Mutational analysis of a minibinder against a Gallibacterium glycosyl transferase

The starting design is a 79-residue minibinder that lays its first helix and its second and third strands against a largely helical patch on a glycosyl transferase from Gallibacterium. All structures and binding effects described here are predicted by computation, and none has been measured.

Target sequence, possibly one domain of the enzyme: MVSDVARLHAIYYEGGIYLDTDMELIKSLEPLLDYQAFGYIEAKRLLAISLFGAQPLHAWIGKVLSWYKTTPFRDCYGTIANTRIISRMTELHYHLHLAKVAEDGNNILQLNDNMCFLPRDYFWPKRDEQGQYIIGENTISIHHSTGLW

Starting binder sequence: SVLREAHELANRKKVTQADIERVIDLQEEEGDDYVSIFRQEGDNYMLLASVKMEGKSREEKLAILVDVFRRWGVEVELN

Predicted structure:
């Protein structure tokens, strides 16, 4: 909760790229710098904020921060609720239905305001039966989660 | 979509029972576990509620949504 606001606030006013401490870059993010903002789809209908980037004052981050400002803390209980709420608000802002967009998991979702959302395999590849990360042509980072995947 | 329909109702001063039932119909058709209801306030989104629908009867869903809208100042006209 607090770290979500802090990372969004920092990127909103200063610009740049945020990564969770358990994300490891294996390729350059330079090709993504042509977008004014980028993030990725972590799961069906869920956008991640474990890695994202933006130019200062990008509208998408502004809308997410405005939600935190206007919603009382008591209505924000639970970490899962935060990403679900951010995802639904993003659907309203960009007139999307994320469930329909994710049918082809290798497409970049390009939106207004030069925003894009990348497929999960760019930043959170799955592991094979031997526990090895399945690194695709488009994979830029690895999310070193608890190994449950 | 249930999200857009609920959002449209949340921005009105008055809704009917039929309006809310349409939201429930869409939720059941789309199979959403939650109905998230946002109101537009200028350039901001305000979350009115995120309501878990899974496991609830239609009558329970109606009562909850009526309560949410009334709590946030939307007049609800029941049949």
């Amino acid at each position: 909760m607090v770290s979500d606001v802090a990372r969004l606030h920092a990127i909103y006013y200063e610009g740049g790229i945020y990564l969770d401490t358990d994300m490891e870059l294996i390729k350059s993010l330079e090709p993504l710098l042509d977008y004014q903002a980028f993030g990725y789809i972590e799961a069906k209908r869920l956008l991640a904020i474990s890695l994202f980037g933006a130019q200062p004052l990008h509208a998408w981050i502004g809308k997410v921060l405005s939600w935190y400002k206007t919603t009382p803390f008591r209505d924000c209980y639970g970490t899962i609720a935060n990403t679900r709420i951010i995802s639904r608000m993003t659907e309203l802002h960009y007139h999307l239905h994320l469930a329909k967009v994710a049918e082809d998991g290798n497409n970049i979702l390009q939106l207004n305001d030069n925003m894009c959302f990348l497929p999960r395999d760019y930043f959170w590849p799955k592991r094979d039966e031997q526990g090895q990360y399945i690194i695709g042509e488009n994979t830029i980072s690895i999310h070193h989660s608890t190994g449950l995947w | 979509s249930v999200l857009r329909e609920a959002h449209e109702l949340a921005n009105r001063k008055k809704v009917t029972q039929a309006d809310i039932e349409r939201v429930i119909d869409l939720q059941e058709e789309e199979g959403d576990d939650y109905v998230s209801i946002f109101r537009q306030e200028g350039d901001n989104y305000m979350l009115l509620a995120s309501v878990k629908m899974e496991g609830k009867s239609r009558e329970e869903k109606l009562a909850i949504l009526v309560d949410v809208f009334r709590r946030w100042g939307v007049e609800v006209e029941l049949n």

On binder strand 2, F38 sits among target I85, R88, M89 and L92, while Y34 and S36 rest against target R84 and R88, respectively. On strand 3, Y45 meets target M89, L92 and H93, L47 meets target W67 and I85, and N44 touches target S66. Helix 1 brings L3, R4 and H7 to the surface around target L92. In the binder's loops, D32 forms a salt bridge with target R45, and the D43 backbone hydrogen-bonds to target K63. Each trial mutates the incumbent, the best binder so far, and is judged against it.

Trial 1, N44K, is predicted to be neutral, and the starting design stays. Lysine lies against target S66 much as asparagine does, although binder L47 loses its contact with target W67. The added charge on strand 3 finds no evident partner.

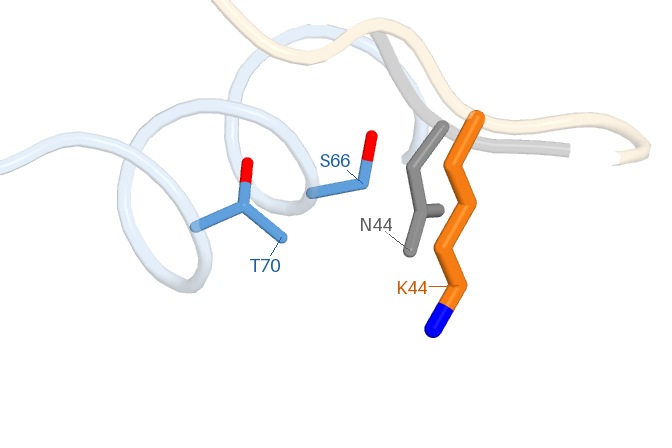
N44K beside target S66 and T70, with the old side chain in gray, the new one in orange and target residues in blue. Here and below, any dashes link polar atoms that lie close in one sampled model; the text goes by what most predictions agree on, which may be fewer bonds.

Trial 2, R4Q+E30R+F38W, comes out far behind in the prediction and is discarded. In the incumbent, binder R4 hydrogen-bonds to target H95, E30 on helix 2 only grazes target H97, and F38 occupies a mostly nonpolar site. The variant cannot be placed reliably on the target. Crowding by the larger tryptophan is plausible, but this trial cannot separate the three mutations.

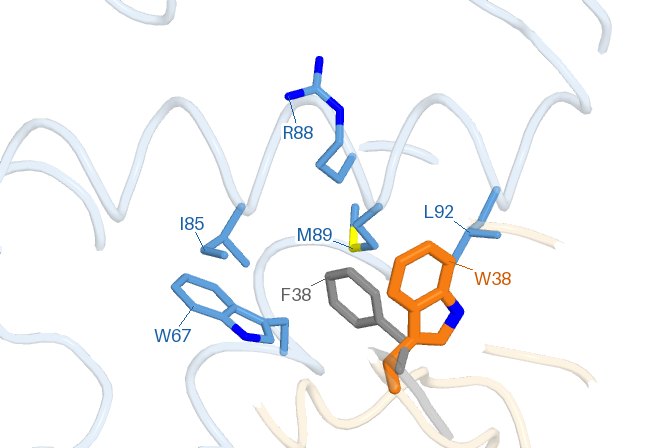
F38W, overlaid on the incumbent's pose, with target W67, I85, R88, M89 and L92.

In trial 3, F38Y is predicted to be deleterious and is rejected. The binding arrangement becomes uncertain, so the tyrosine's contacts are unknown. Since it differs from phenylalanine only by a hydroxyl, one inference is that the site around target I85, M89 and L92 lacks either room or a hydrogen-bonding partner for that group.

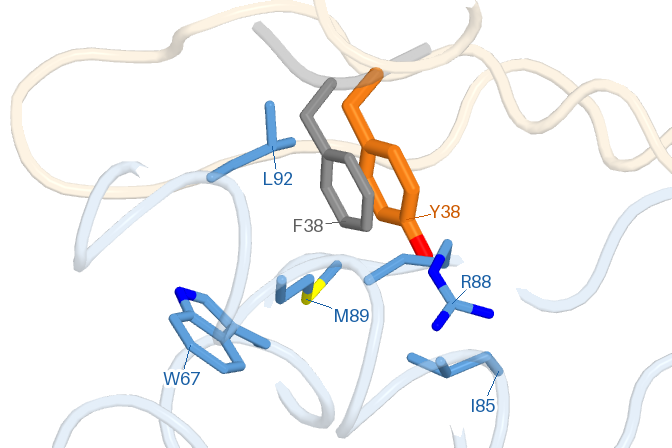
F38Y among target W67, I85, R88, M89 and L92.

Trial 4 tests L3H, which is predicted to be harmful. The leucine on helix 1 rests against target R88, E91 and L92, whereas the histidine variant has no dependable placement. An aliphatic side chain probably suits the target leucine and the carbon stems of its charged neighbors better than a polar ring does. Leucine is retained.

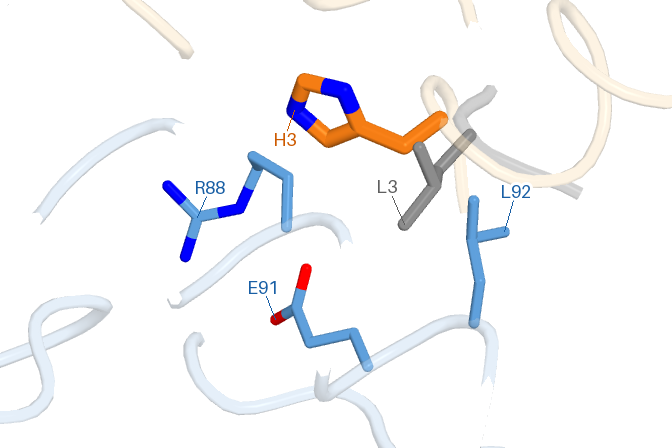
L3H next to target R88, E91 and L92.

F38K, in trial 5, is predicted to be strongly deleterious and is dropped. The model again fails to settle on a bound arrangement. Kept in the phenylalanine's place, lysine would bring a charge among target I85, M89 and L92 and near the positive R88, so the cost of shedding water and charge repulsion may both contribute.

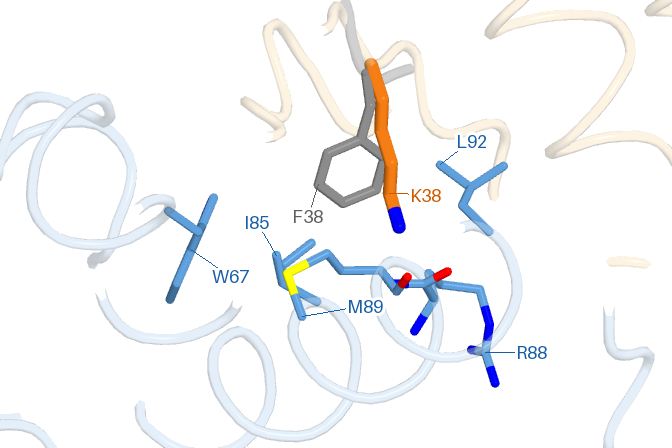
F38K, overlaid on the incumbent's pose, with target W67, I85, R88, M89 and L92.

Trial 6, R4L, is predicted to be harmless but is not adopted. Arginine on helix 1 hydrogen-bonds to both the side chain and backbone of target H95, while leucine merely brushes target L92. Those bonds apparently add little, as is common where water can substitute for a polar partner.

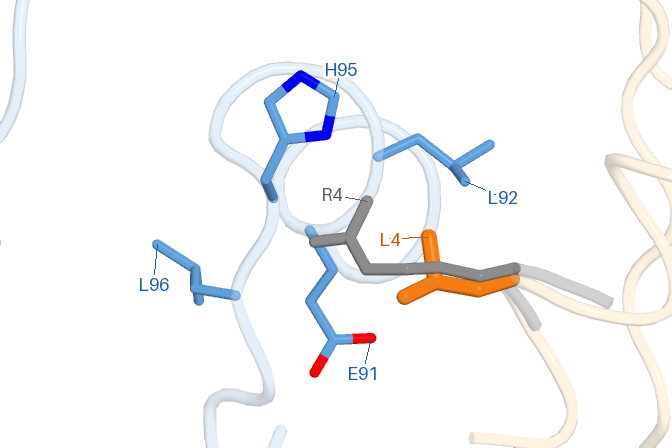
R4L near target E91, L92, H95 and L96.

Trial 7, S50D, is predicted to be beneficial, and the variant becomes the incumbent. Serine on strand 3 hardly reaches target R84 and I85. Aspartate forms a salt bridge with the former and lies against the latter. The gain likely comes from giving the target arginine an oppositely charged partner at a previously underused position.

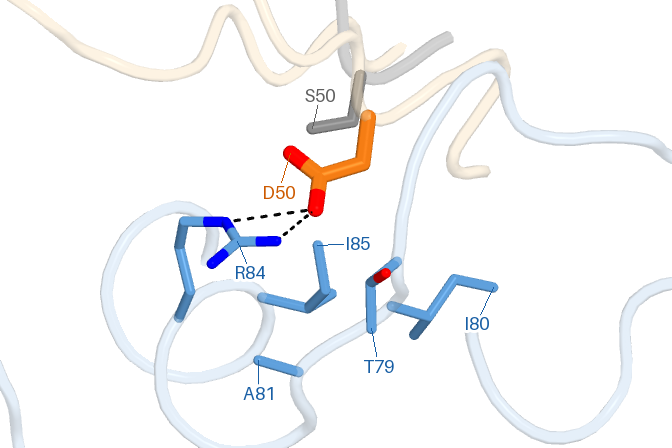
S50D with target T79, I80, A81, R84 and I85.

In trial 8, S36T comes out ahead in the prediction and is carried forward with S50D. Both side chains contact target R88, and elsewhere binder W72 gains a contact with target P72. The local contacts do not explain the improvement. Threonine's extra methyl may fit more snugly, or its branched shape may steady strand 2.

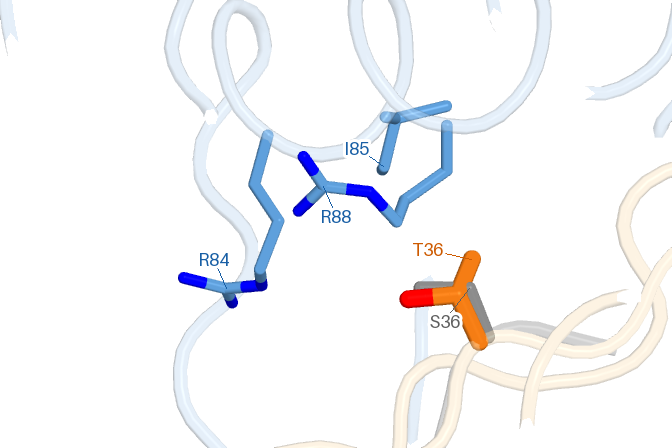
S36T beside target R84, I85 and R88.

Trial 9 introduces F38I, which comes out level in the prediction, so phenylalanine stays. Isoleucine keeps target R88, M89 and L92 within reach but not I85. Binder Y45 gains contact with target K63 and hydrogen bonds to target S66 and H93, while binder N44 loses a hydrogen bond to that serine. Position 38 thus seems to need a nonpolar group of suitable size, aromatic or not.

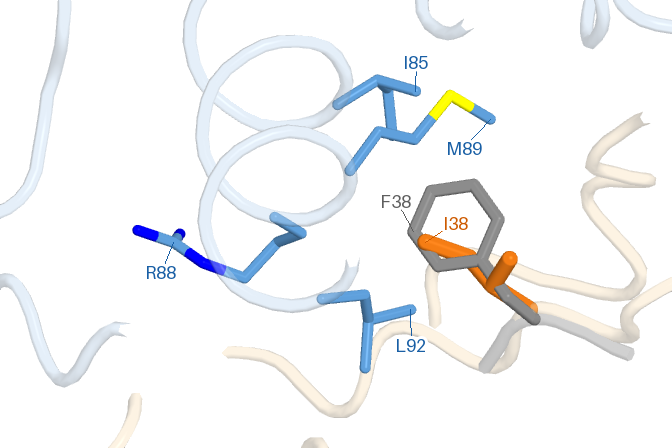
F38I among target I85, R88, M89 and L92.

R71I, in trial 10, is predicted to be harmful and is set aside. Arginine on binder helix 3 both lies against target Y77 and hydrogen-bonds to it. Isoleucine does neither and only skims target R74. Engaging this target loop probably takes the reach and polar tip that arginine provides.

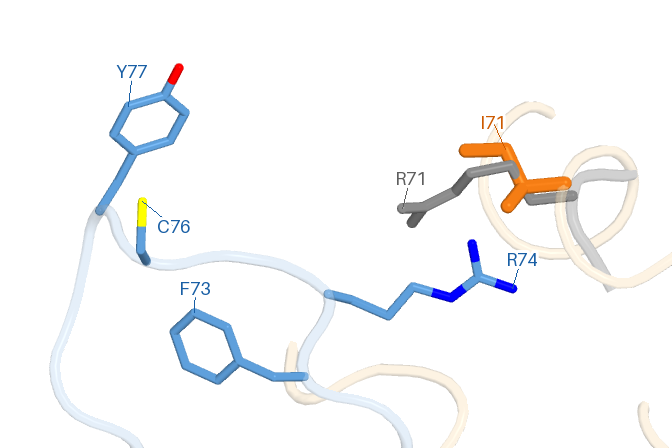
R71I near target F73, R74, C76 and Y77.

Trial 11, Y34F, is predicted to be neutral and leaves the incumbent in place. Either ring on strand 2 rests against target R84, which suggests that the tyrosine hydroxyl is dispensable.

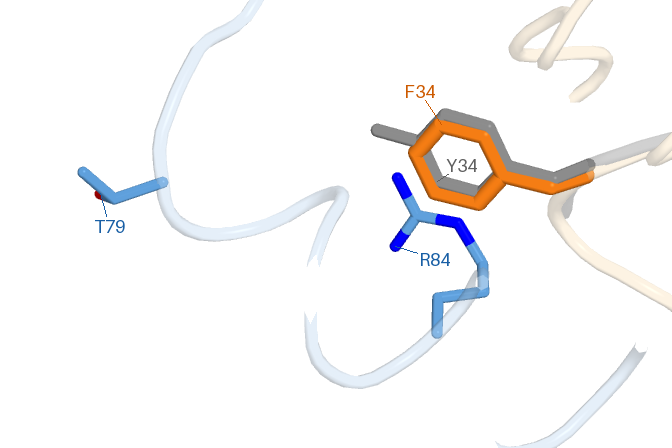
Y34F with target T79 and R84.

In trial 12, Y45F is predicted to be harmless, though it is not kept. Phenylalanine preserves the contacts from strand 3 to target M89, L92 and H93 and also reaches target K63. Here too the ring appears to do the work.

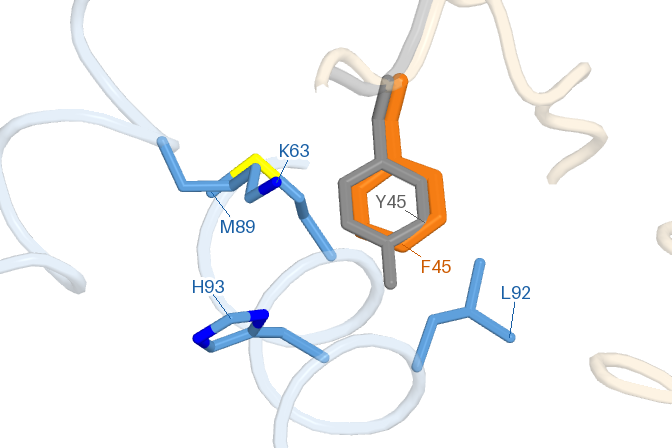
Y45F among target K63, M89, L92 and H93.

Trial 13 tests D50L, which is predicted to be severely harmful. Leucine still touches target R84 and I85 and adds target A81, and binder Y45 gains target K63, but the salt bridge is gone. Together with trial 7, this suggests that charge pairing matters more here than extra nonpolar contact. Aspartate remains.

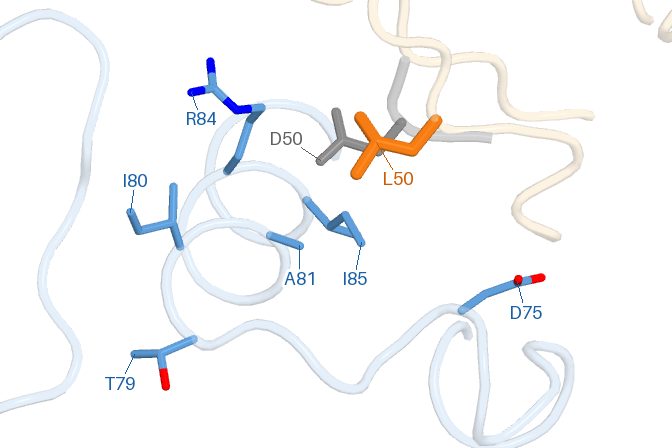
D50L with target D75, T79, I80, A81, R84 and I85.

Trial 14, R4F+L47Q+V68I, is predicted to be helpful, and all three mutations enter the incumbent. Binder F4 gives up the arginine's hydrogen bonds and spreads across target E91, L92, H95 and H97. Binder Q47 loses the leucine's interactions with target T71 but stays against target I85, touches C76, and hydrogen-bonds to target W67 and the T79 backbone, which a leucine side chain cannot do. On helix 3, I68 meets target Y77 as valine does. Binder L48 gains a main-chain hydrogen bond with that tyrosine and binder A49 settles against it, while binder W72 leaves target P72. Closer pairing of strand 3 with the target loop may explain the gain, but no single mutation can be credited.

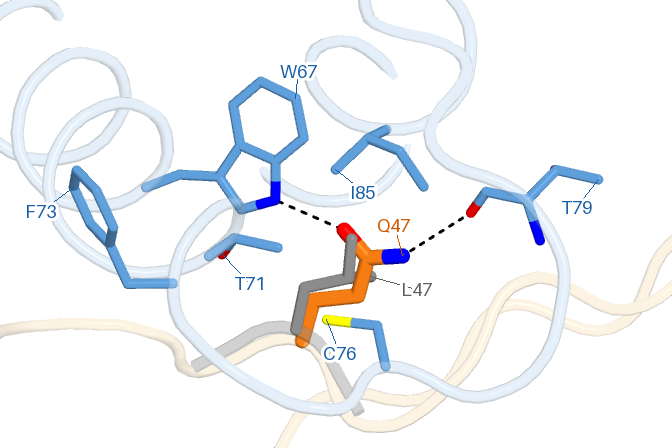
L47Q with target W67, T71, F73, C76, T79 and I85.

Trial 15, F4A+D32L+D43E, is predicted to be highly deleterious and is rejected. Alanine reduces the ring's broad contact to a glancing one with target L92. Binder L32 touches target R45 without the salt bridge, while binder E43 adds a salt bridge to target K63. The binder also shifts, drawing its L48 toward target W67, D75 and I85 and its N44 away from target S66. The losses seem to outweigh the new charge pair, although their individual shares are unresolved.

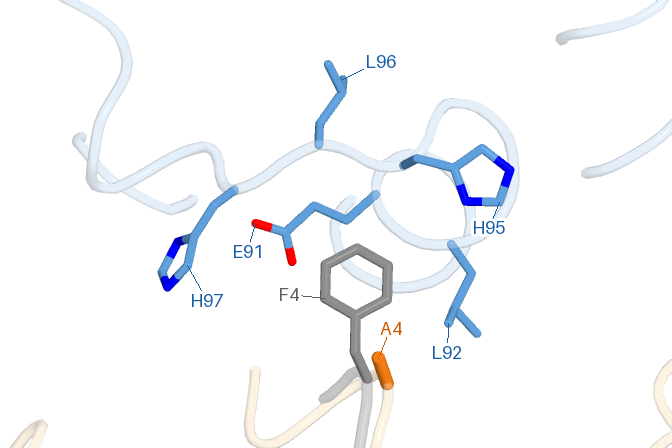
F4A near target E91, L92, H95, L96 and H97.

In trial 16, R71L comes out behind in the prediction, and arginine stays. In this incumbent it forms a salt bridge with target D75 and leans on target Y77, whereas leucine makes no consistent contact. Binder Q47 also loses target C76 and T79, and binder L48 loses its main-chain bond to target Y77. As in trial 10, the arginine appears to help secure the loop.

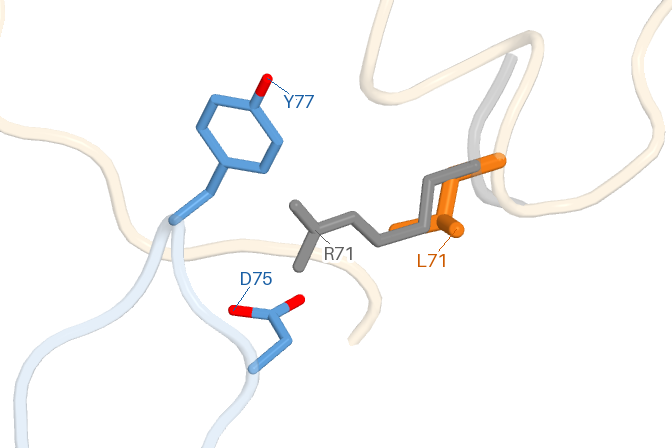
R71L beside target D75 and Y77.

Y34Q, in trial 17, is predicted to be deleterious and is not retained. Glutamine still touches target R84, to which binder T36 gains a hydrogen bond, but binder D50 fits less closely against it. The contact of binder F4 with target E91 and the salt bridge of binder R71 with target D75 also disappear. Given the neutral Y34F, a flat ring may support the target arginine better than a flexible amide does.

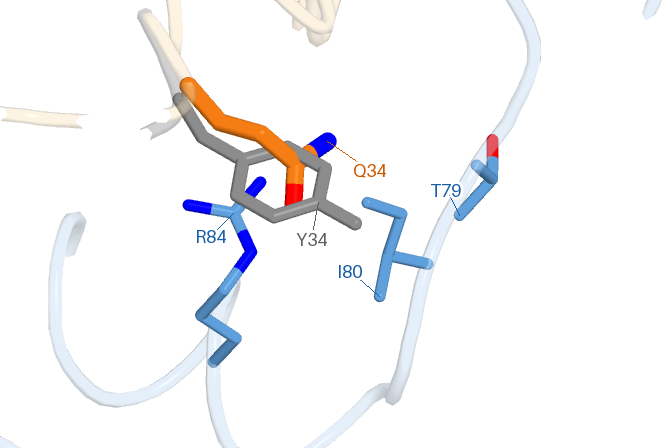
Y34Q with target T79, I80 and R84.

Trial 18, I64M, comes out behind in the prediction and is dropped. Both side chains on helix 3 touch target Y77, yet the binder moves. Its L48 gains target W67 and I85 and its K52 backbone pairs with that of target Y77, while its F4 loses target E91 and its N44 loses target S66. Branched isoleucine may hold the alignment better than flexible methionine, though the direct contact reveals no cause.

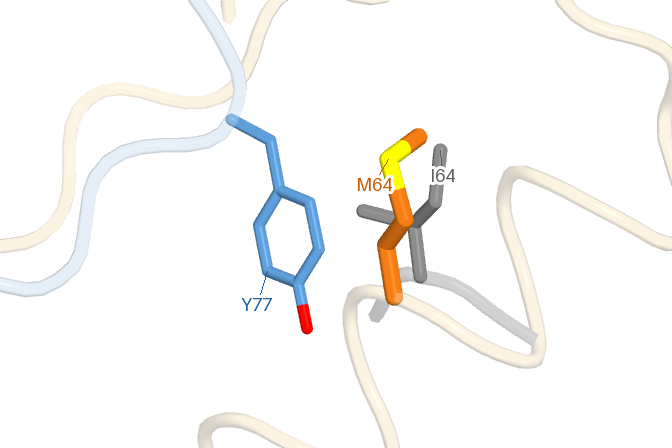
I64M next to target Y77.

Trial 19 tests F38W alone, and it is predicted to be strongly harmful. Tryptophan keeps the phenylalanine's neighbors and extends to target W67, but binder Y45 loses target M89, binder F4 loses target E91, and binder R39 approaches the like-charged target R74. New hydrogen bonds from binder T36 and N44 evidently do not compensate. The larger ring probably disturbs the surrounding fit, which may also have contributed in trial 2. The incumbent stands.

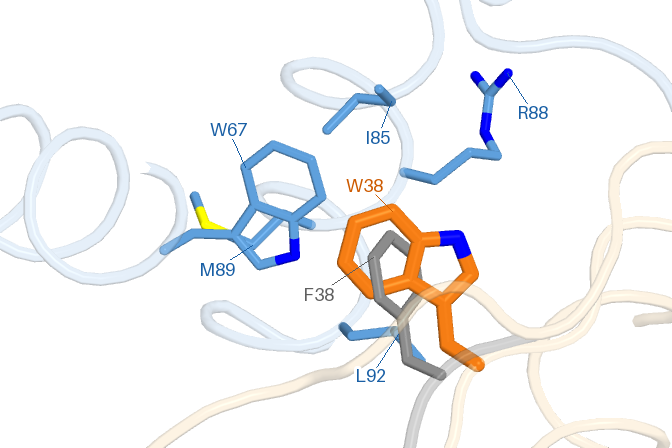
F38W among target W67, I85, R88, M89 and L92.

The best design overall is that of trial 14, which carries R4F+S36T+L47Q+S50D+V68I. It comes out far ahead of the starting design in the prediction, and its interface is modelled with confidence.

Final binder sequence: SVLFEAHELANRKKVTQADIERVIDLQEEEGDDYVTIFRQEGDNYMQLADVKMEGKSREEKLAILVDIFRRWGVEVELN

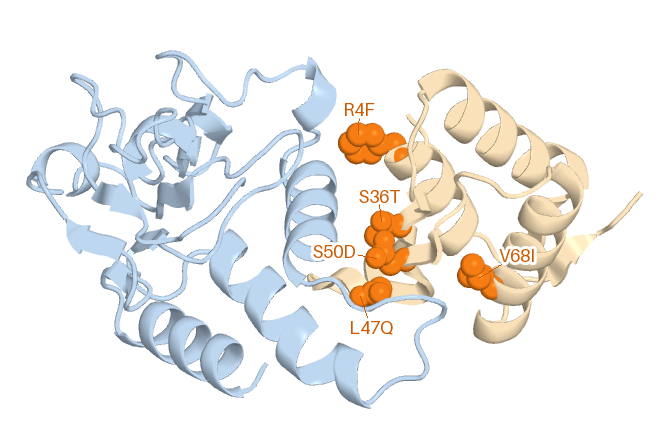
The final complex, with the target in pale blue, the binder in pale orange and the side chains that differ from the start as orange spheres.

Against this target, the predictions favor a nonpolar center in which binder L3, F38 and Y45 cover the patch around target I85, M89 and L92. Position 38 accepts phenylalanine or isoleucine, and position 45 either tyrosine or phenylalanine. Beside this center, target R84 is best met by aspartate at binder position 50 and an aromatic ring at 34, with threonine preferred to serine at 36. The target loop around Y77 is engaged by the backbone of strand 3 and by helix 3, where the predictions favor isoleucine at 64 and arginine at 71. Binder F4, Q47 and I68 are supported only as a set, and the value of the salt bridge from binder D32 to target R45 is not isolated.

The predictions disfavor tryptophan, tyrosine or lysine at binder position 38, histidine at 3, glutamine at 34, methionine at 64, and aliphatic replacements for the charges at 50 and 71. They favor nonpolar side chains sized to the central patch, flanked by charges complementary to target R84 and D75, over simply touching more of the target.